# Design review: a minibinder for a phage gp6-like head-tail connector protein

This site asks a binder to cover a hydrophobic stretch of helix while accommodating the charged and polar side chains around it, which are costly to take out of water. The target is a phage gp6-like head-tail connector protein from Oxalobacteraceae, and the binder is a 69-residue minibinder that meets it with two helices.

Target sequence: MFLTPELAKGYQRIVGNDEDDVIALILSAAERNALVYLNRQVFADSAAMEAAITAGTAGEFPMVIEDDIKLGILKLFGDMYENREDSVLAVSVARLPLGSRELLRPHRIGNGV

Starting binder: STEMERQRKFAEKFIGELFEQYKKVAEKASPKSQRKIEFFKNFLINVSEELVEDYGSDFFKEIIKELKQ

Folding the sequences together gives this model.
Amino acid sequence: MFLTPELAKGYQRIVGNDEDDVIALILSAAERNALVYLNRQVFADSAAMEAAITAGTAGEFPMVIEDDIKLGILKLFGDMYENREDSVLAVSVARLPLGSRELLRPHRIGNGV
Amino acid sequence: STEMERQRKFAEKFIGELFEQYKKVAEKASPKSQRKIEFFKNFLINVSEELVEDYGSDFFKEIIKELKQ
Repeated sequence: MFLTPELAKGYQRIVGNDEDDVIALILSAAERNALVYLNRQVFADSAAMEAAITAGTAGEFPMVIEDDIKLGILKLFGDMYENREDSVLAVSVARLPLGSRELLRPHRIGNGV
Repeated sequence: STEMERQRKFAEKFIGELFEQYKKVAEKASPKSQRKIEFFKNFLINVSEELVEDYGSDFFKEIIKELKQ
């Protein structure tokens, strides 16, 4: 998990706690959807990445998360929270909303090759 | 292929964890959240249907069946 429900609520200006479970669900979907799109292992920090490399579990293209990826996740979260029609989970067919896609695409692996 | 199998396993883990989390949230969500829960359910169904088409996995077929109950 790279983001907190508190940060997501701040980004989307959500007040109160009565939707916290739904917010966590949507944020989880947004984070996992971004990971599917990137098609690579993403680590919260360098220590986690180095441990996975040493253990042989980091894959070919490990990376540490960057702020543009976090913003891409937050934009997808906002789209899904507002029930926008262009909100799509990109599990196998890579179609994210344009704002999120432009932030994630530079980090994507296997993009046509 | 190995890459295809890796993608399928990742997708199964992704959808499975979301489905389990969805069930817990849907059982306890406040009335204010019902439209968002229904929207999220429909998104899970749509994604799972695409994954059946992509991978032919019985895993996704079972999730769709449970979501449509």

The target's hydrophobic stretch runs from Val22 to Val36, interrupted by residues such as Ser28 and Arg32, with Met80 alongside and acidic loop residues toward either end. All structures and binding outcomes here are computed predictions, not measurements. Each candidate makes changes to the binder and is ranked against the running best, initially the starting design.

## Phenylalanine 39 to leucine and phenylalanine 40 to arginine

The binder's Phe39 rests against target Asn83, while Phe40 sits among target Leu25, Ile26, Ala29 and Met80. This candidate is predicted to bind far more weakly than the running best. No reliable bound arrangement emerges. Burying a charge in a hydrophobic hollow is the likely problem, although the arginine is not tested alone.

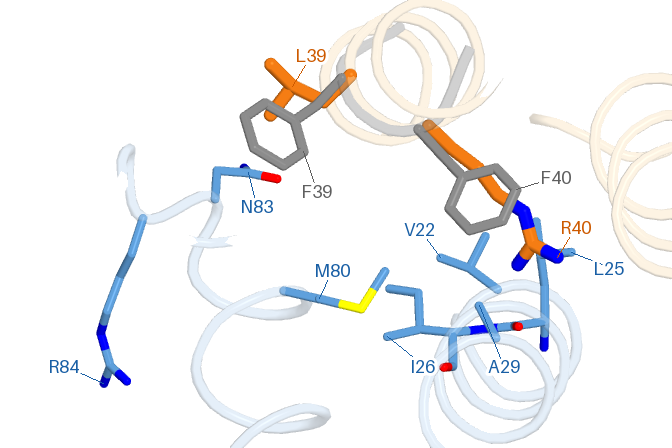
Phenylalanine 40 to arginine and phenylalanine 39 to leucine, overlaid on the earlier pose, with old side chains gray, new ones orange and target residues, including Leu25, Met80 and Asn83, blue. The close-ups each come from a single predicted structure, whose polar contacts are dashed; the discussion ignores those that don't recur across predictions.

## Alanine 11 to glycine and valine 25 to phenylalanine

The binder's Ala11 has no lasting partner, whereas Val25 fits against target Asp21, Val22 and Leu25. The variant is expected to associate far less readily than the running best, and it cannot be placed on the target with confidence. The ring may crowd a space sized for valine, glycine may loosen the first helix, or both.

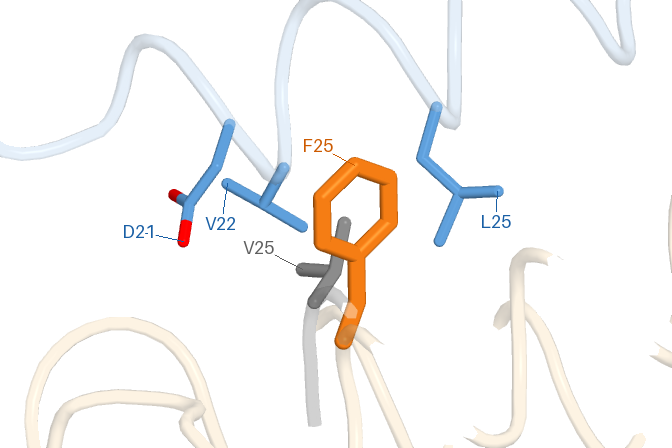
Valine 25 to phenylalanine beside target Asp21, Val22 and Leu25.

## Glutamate 3 to arginine and phenylalanine 40 to methionine

The binder's Glu3 grazes target Asn39, and Phe40 occupies the hollow between target Leu25, Ile26, Ala29 and Met80. With both changes, the modelled association is strongly favored, and this candidate becomes the running best.

Arg3 forms a salt bridge with target Glu60, and Met40 lies on target Leu25, Ile26 and Ala29. The binder's Lys36 and Phe43 also reach target Ile26 and Ala29, respectively. Better charge pairing and a more pliable hydrophobic side chain could both contribute, but their shares cannot be separated.

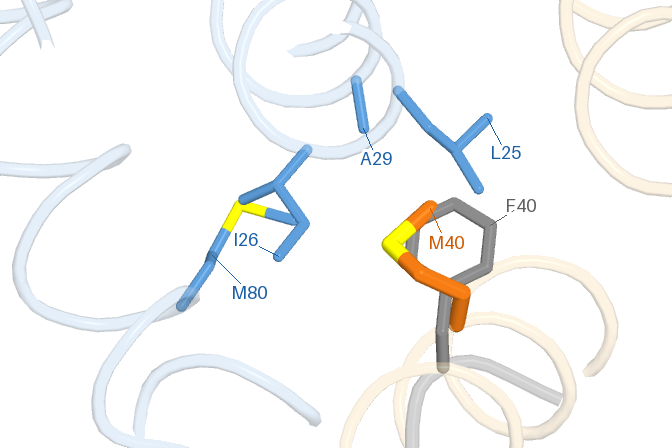
Phenylalanine 40 to methionine among target Leu25, Ile26, Ala29 and Met80.

## Aspartate 54 to lysine

Asp54, on the binder's second helix, makes no consistent contact with the target. Predicted binding after the charge reversal is essentially unchanged, so aspartate stays. The lysine only brushes target Val93, which suggests that this position is too peripheral for its charge to matter.

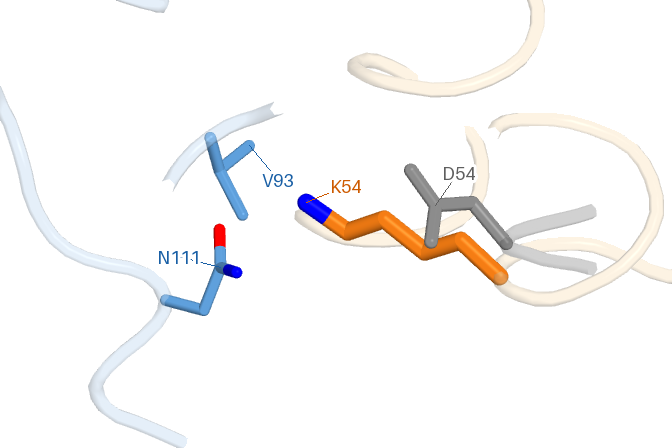
Aspartate 54 to lysine near target Val93 and Asn111.

## Arginine 3 to glutamate and glutamine 21 to asparagine

The binder's Arg3 pairs with target Glu60, while Gln21 lies on target Leu25 and hydrogen bonds to Ser28. This candidate is computed to bind more weakly than the running best. Glu3 hydrogen bonds to target Asn39 but sits near the like charge of Glu60, and Asn21 keeps only the Leu25 contact. Repulsion is a plausible cause, though the shorter amide may contribute.

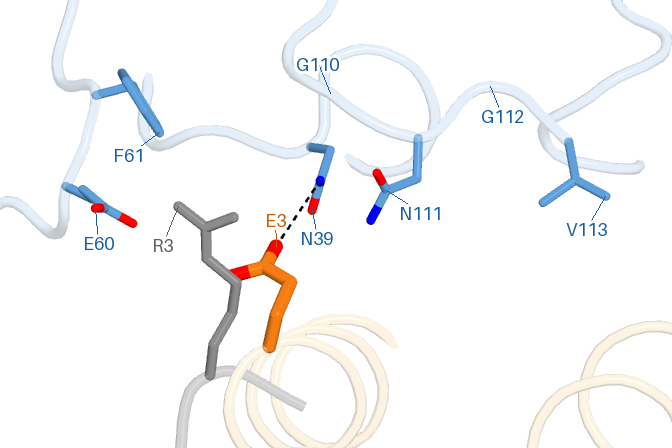
Arginine 3 to glutamate near target Asn39, Glu60 and Val113.

## Glutamate 17 to valine and glutamine 21 to phenylalanine

On the binder's first helix, Glu17 makes a salt bridge with target Arg32, and Gln21 meets target Leu25 and Ser28. The variant is predicted to associate much less readily than the running best. There is no trustworthy complex to inspect, but these hydrophobic replacements could leave polar target groups covered and unpaired.

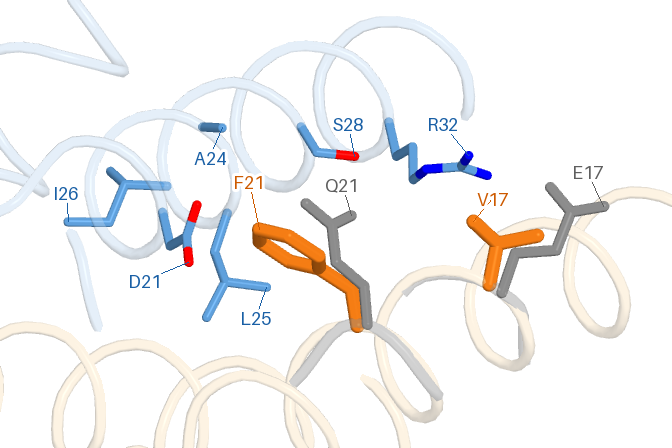
Glutamine 21 to phenylalanine and glutamate 17 to valine, overlaid on the earlier pose near target Leu25, Ser28 and Arg32.

## Glutamate 17 to leucine and phenylalanine 39 to methionine

The binder's Glu17 pairs with target Arg32, and Phe39 now contacts target Met80, Asn83 and Val88. With these changes, the computed association is disfavored relative to the running best. Leu17 still leans on Arg32 but cannot balance its charge, while Met39 trades Asn83 for target Ile26. The missing salt bridge is a reasonable suspect, without clearing the methionine.

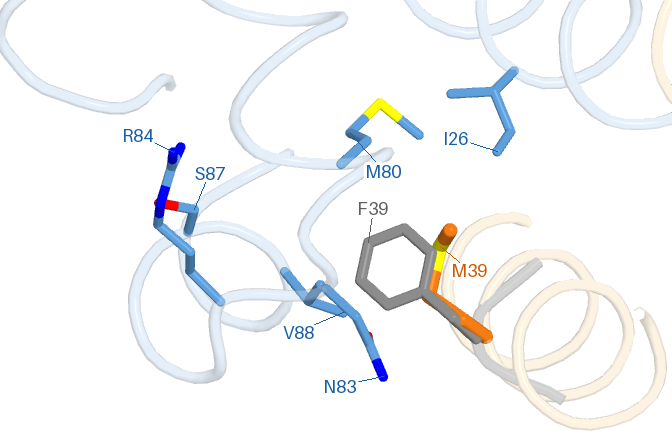
Phenylalanine 39 to methionine beside target Ile26, Met80, Asn83 and Val88.

## Phenylalanine 14 to tyrosine and leucine 18 to phenylalanine

The binder's Phe14 touches target Arg32 and Leu35, with a backbone hydrogen bond to the arginine, and Leu18 covers target Ser28, Ala29 and Arg32. Modelled binding is about the same afterward, and neither change is kept. Tyr14 adds target Val36 but lacks the hydrogen bond, and Phe18 extends to target Leu25. Wider coverage apparently brings no net benefit here.

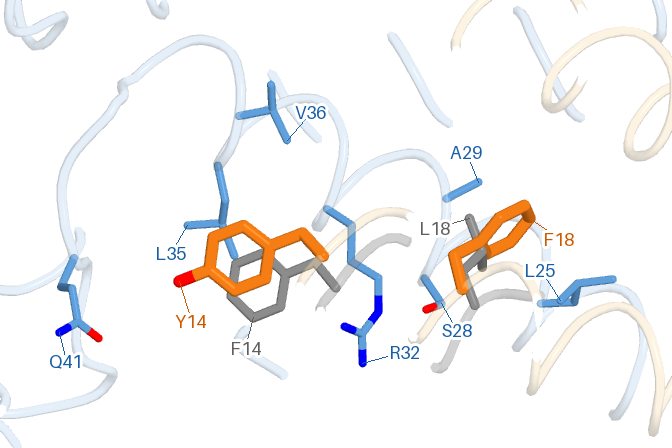
Leucine 18 to phenylalanine and phenylalanine 14 to tyrosine along target Leu25, Arg32 and Val36.

## Phenylalanine 39 to leucine and phenylalanine 43 to methionine

The binder's Phe39 lies against target Met80, Asn83 and Val88, and Phe43, a turn away, against target Ala29, Asn33, Met80 and Val91. This candidate is predicted to bind more strongly than the running best and replaces it.

Both new side chains reach target Leu89, and Leu39 retains Asn83. Elsewhere, the binder's Phe10 gains target Gln41, while Met40 leaves target Ala29. Removing bulky rings may let the helices settle differently, but the contacts do not clearly explain the gain or assign it to either change.

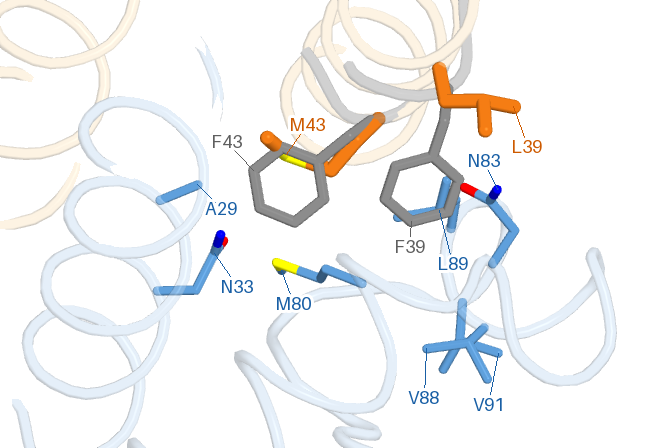
Phenylalanine 43 to methionine and phenylalanine 39 to leucine near target Met80, Asn83 and Leu89.

## Phenylalanine 14 to leucine

The binder's Phe14 now rests on target Arg32, Leu35 and Val36. Predicted binding improves after this single change, making the candidate the running best.

Leu14 keeps those partners and adds a backbone hydrogen bond to Arg32. Along the same helix, Arg3 regains its salt bridge with target Glu60, Gln7 meets target Asn111, and Phe10 meets target Leu35, although on the other helix Met43 leaves target Leu89. The smaller side chain probably lets the first helix seat better.

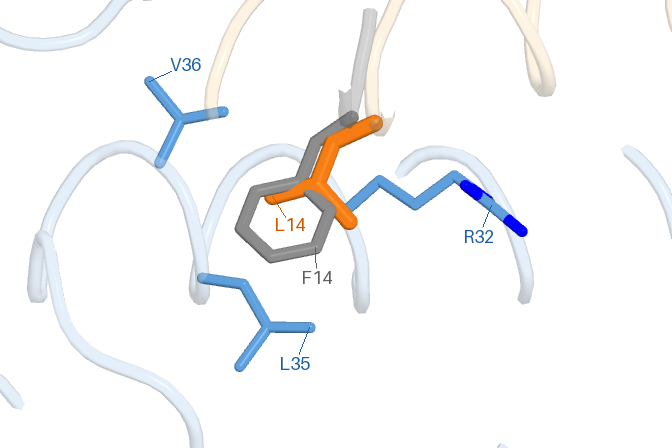
Phenylalanine 14 to leucine against target Arg32, Leu35 and Val36.

## Glutamine 21 to aspartate and leucine 39 to phenylalanine

The binder's Gln21 contacts target Leu25 and Ser28, and Leu39 touches target Asn83. This candidate is expected to bind about as strongly as the running best, which stands. The new aspartate only skims Leu25 and loses the Ser28 hydrogen bond, while Phe39 lies on target Met80. Either that bond is worth little or the two changes offset each other.

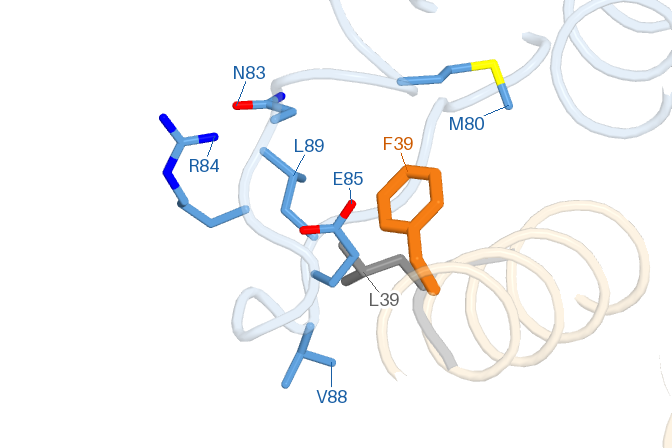
Leucine 39 to phenylalanine near target Met80, Asn83 and Leu89.

## Arginine 35 to lysine and methionine 43 to glutamine

On the binder's second helix, Arg35 leans on target Asn83 and Met43 on target Val91. The variant is modelled as associating about as readily as the running best and is set aside. Lys35 has no stable partner, but Gln43 hydrogen bonds to target Asn33 and touches Met80. Position 43 seems to tolerate a polar group that finds a partner.

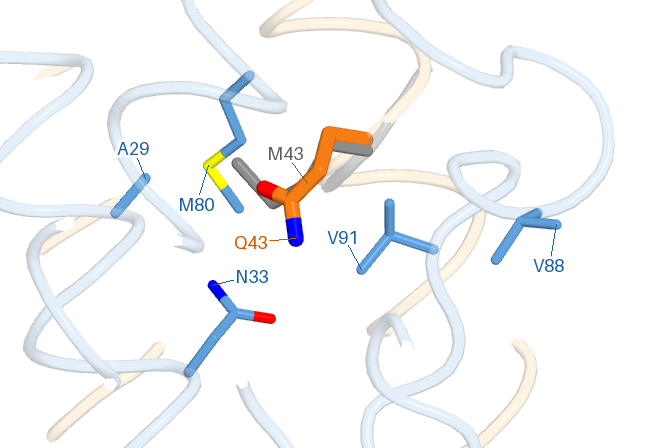
Methionine 43 to glutamine among target Asn33, Met80 and Val91.

## Arginine 3 to histidine

Besides pairing with target Glu60, the binder's Arg3 lies on target Gly112 and Val113 and hydrogen bonds to the latter's backbone. With histidine, the predicted association is on par with the running best, so arginine remains. His3 hydrogen bonds to Glu60, and the binder's Val47 picks up target Val91. A compatible partner for Glu60 may be enough, even without a full positive charge.

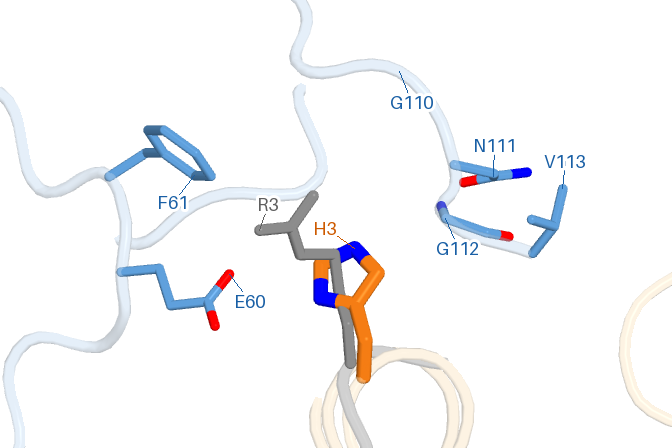
Arginine 3 to histidine near target Glu60, Gly112 and Val113.

## Glutamate 17 to tryptophan and glutamine 21 to asparagine

The binder's Glu17 supplies the salt bridge to target Arg32, and Gln21 the hydrogen bond to target Ser28. Computed binding is reduced after these changes. Trp17 spreads over Ser28 and Arg32 and Asn21 touches target Leu25, but both polar links disappear, and the binder's Leu18 loses Arg32. This again suggests that the arginine needs an acidic partner, though asparagine may share the blame.

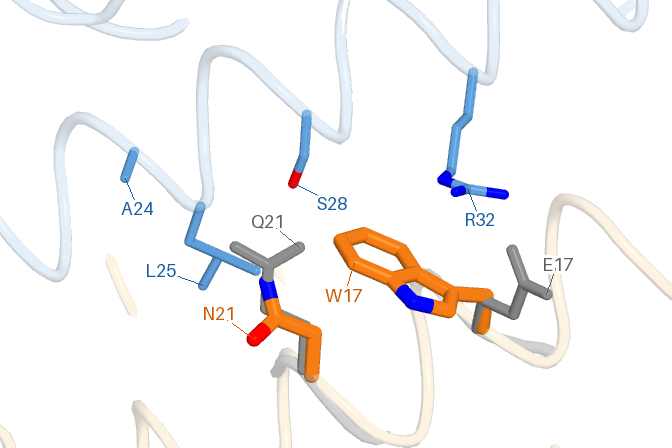
Glutamine 21 to asparagine and glutamate 17 to tryptophan beside target Leu25, Ser28 and Arg32.

## Glutamine 21 to aspartate and asparagine 46 to serine

The binder's Gln21 engages target Leu25 and Ser28, whereas Asn46 hardly reaches target Leu89. This candidate is predicted to bind about as strongly as the running best and is not carried forward. The aspartate makes only glancing contact with Leu25, and Ser46 has no regular partner. A second tie without the Ser28 hydrogen bond suggests that it is dispensable.

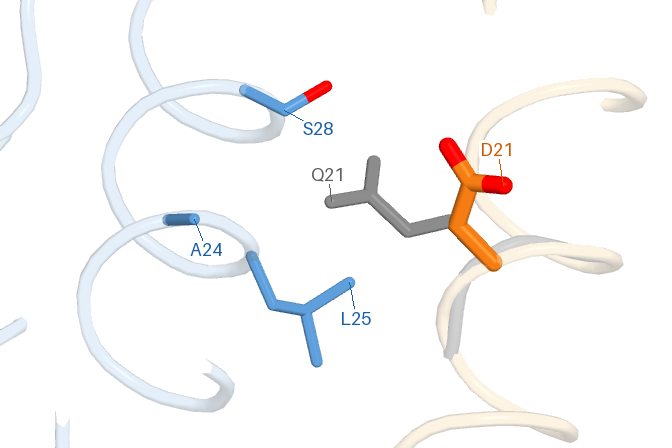
Glutamine 21 to aspartate beside target Ala24, Leu25 and Ser28.

## Isoleucine 37 to tryptophan and tyrosine 55 to methionine

The binder's Ile37 lightly touches target Val22 and Leu25, and Tyr55 grazes target Asn39 and Asn111. The variant is expected to associate less readily than the running best. Trp37 presses on target Asp21, Val22 and Leu25, while the binder's Val25 loses the latter two and Met55 finds no lasting contact. The large indole may simply displace a well-fitted neighbor, though it is not tested alone.

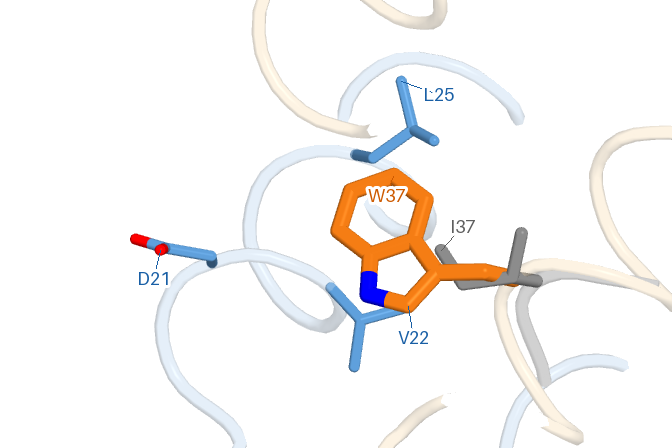
Isoleucine 37 to tryptophan against target Asp21, Val22 and Leu25.

## Arginine 6 to tyrosine

The binder's Arg6 forms a salt bridge with target Glu60. Modelled binding is effectively unchanged with tyrosine, and the running best stays. Tyr6 hydrogen bonds to target Gln41 and rests on Gly59. These contacts may compensate, or the binder's Arg3 may already satisfy Glu60.

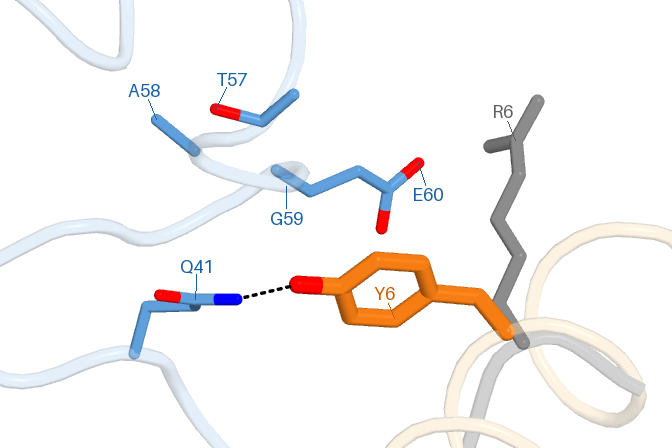
Arginine 6 to tyrosine near target Gln41, Gly59 and Glu60.

## Isoleucine 37 to phenylalanine and tyrosine 55 to tryptophan

The binder's Ile37 is at the edge of contact with target Val22 and Leu25, as Tyr55 is with target Asn39 and Asn111. With both changes, the computed association is level with the running best, and neither is adopted. Phe37 covers target Asp21, Val22 and Leu25, while Trp55 has no steady partner. The binder's Val25 loses Val22 but keeps Leu25, and its Ser30 and Ser33 hydrogen bond to target Asp21, so gains and losses plausibly cancel.

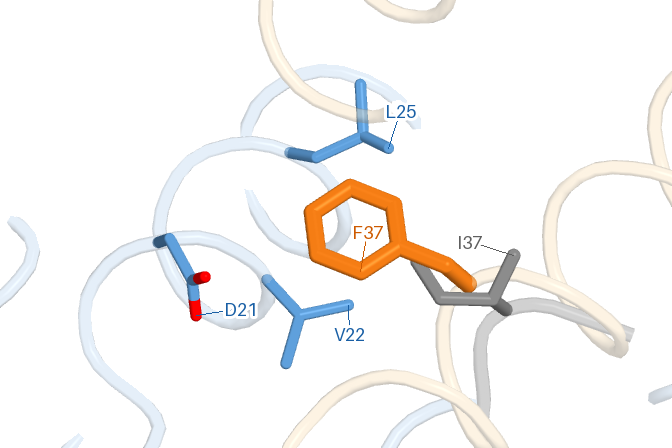
Isoleucine 37 to phenylalanine against target Asp21, Val22 and Leu25.

## The best-ranked design and what the target wants

The best design carries glutamate 3 to arginine, phenylalanine 14 to leucine, phenylalanine 39 to leucine, phenylalanine 40 to methionine and phenylalanine 43 to methionine. It is predicted to bind far better than the start, with a confidently modelled interface.

Final binder: STRMERQRKFAEKLIGELFEQYKKVAEKASPKSQRKIELMKNMLINVSEELVEDYGSDFFKEIIKELKQ

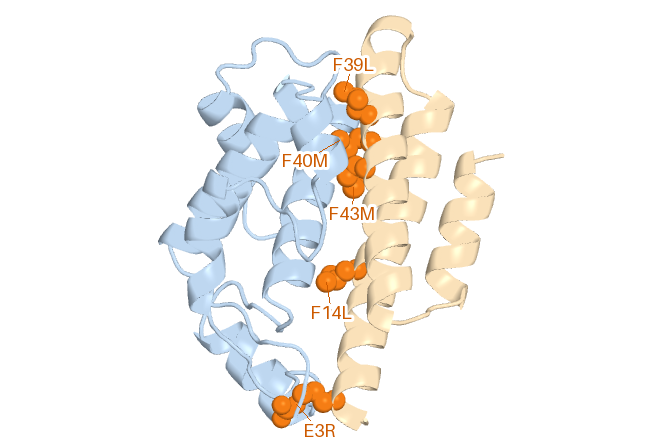
The final complex, with the target pale blue, the binder pale orange and side chains that differ from the start as orange spheres.

The predictions favor a core of moderately sized hydrophobic side chains. The binder's Leu14 and Leu18 flank target Arg32, its Val25 meets target Val22 and Leu25, and its Met40 sits among target Leu25, Ile26 and Met80, with Leu39 and Met43 nearby. Of the retained changes, only Leu14 is shown to help on its own.

Around that core, they favor glutamate at binder position 17 opposite target Arg32, and arginine or histidine at position 3 opposite target Glu60. The binder's Lys32 and Lys36 pair with target Asp18 and Glu19 but are never varied. Positions 6 and 54 each tolerate the replacement tried, and paired changes suggest latitude at 18, 35, 39, 43 and 46, as well as for aspartate at 21.

On the evidence of paired changes, the predictions discourage arginine at binder position 40, an acid at 3, loss of the acid at 17, glycine at 11, asparagine or phenylalanine at 21, phenylalanine at 25 and tryptophan at 37. No candidate that introduces an aromatic ring improves predicted binding, so fit and charge pairing appear to matter more here than added bulk.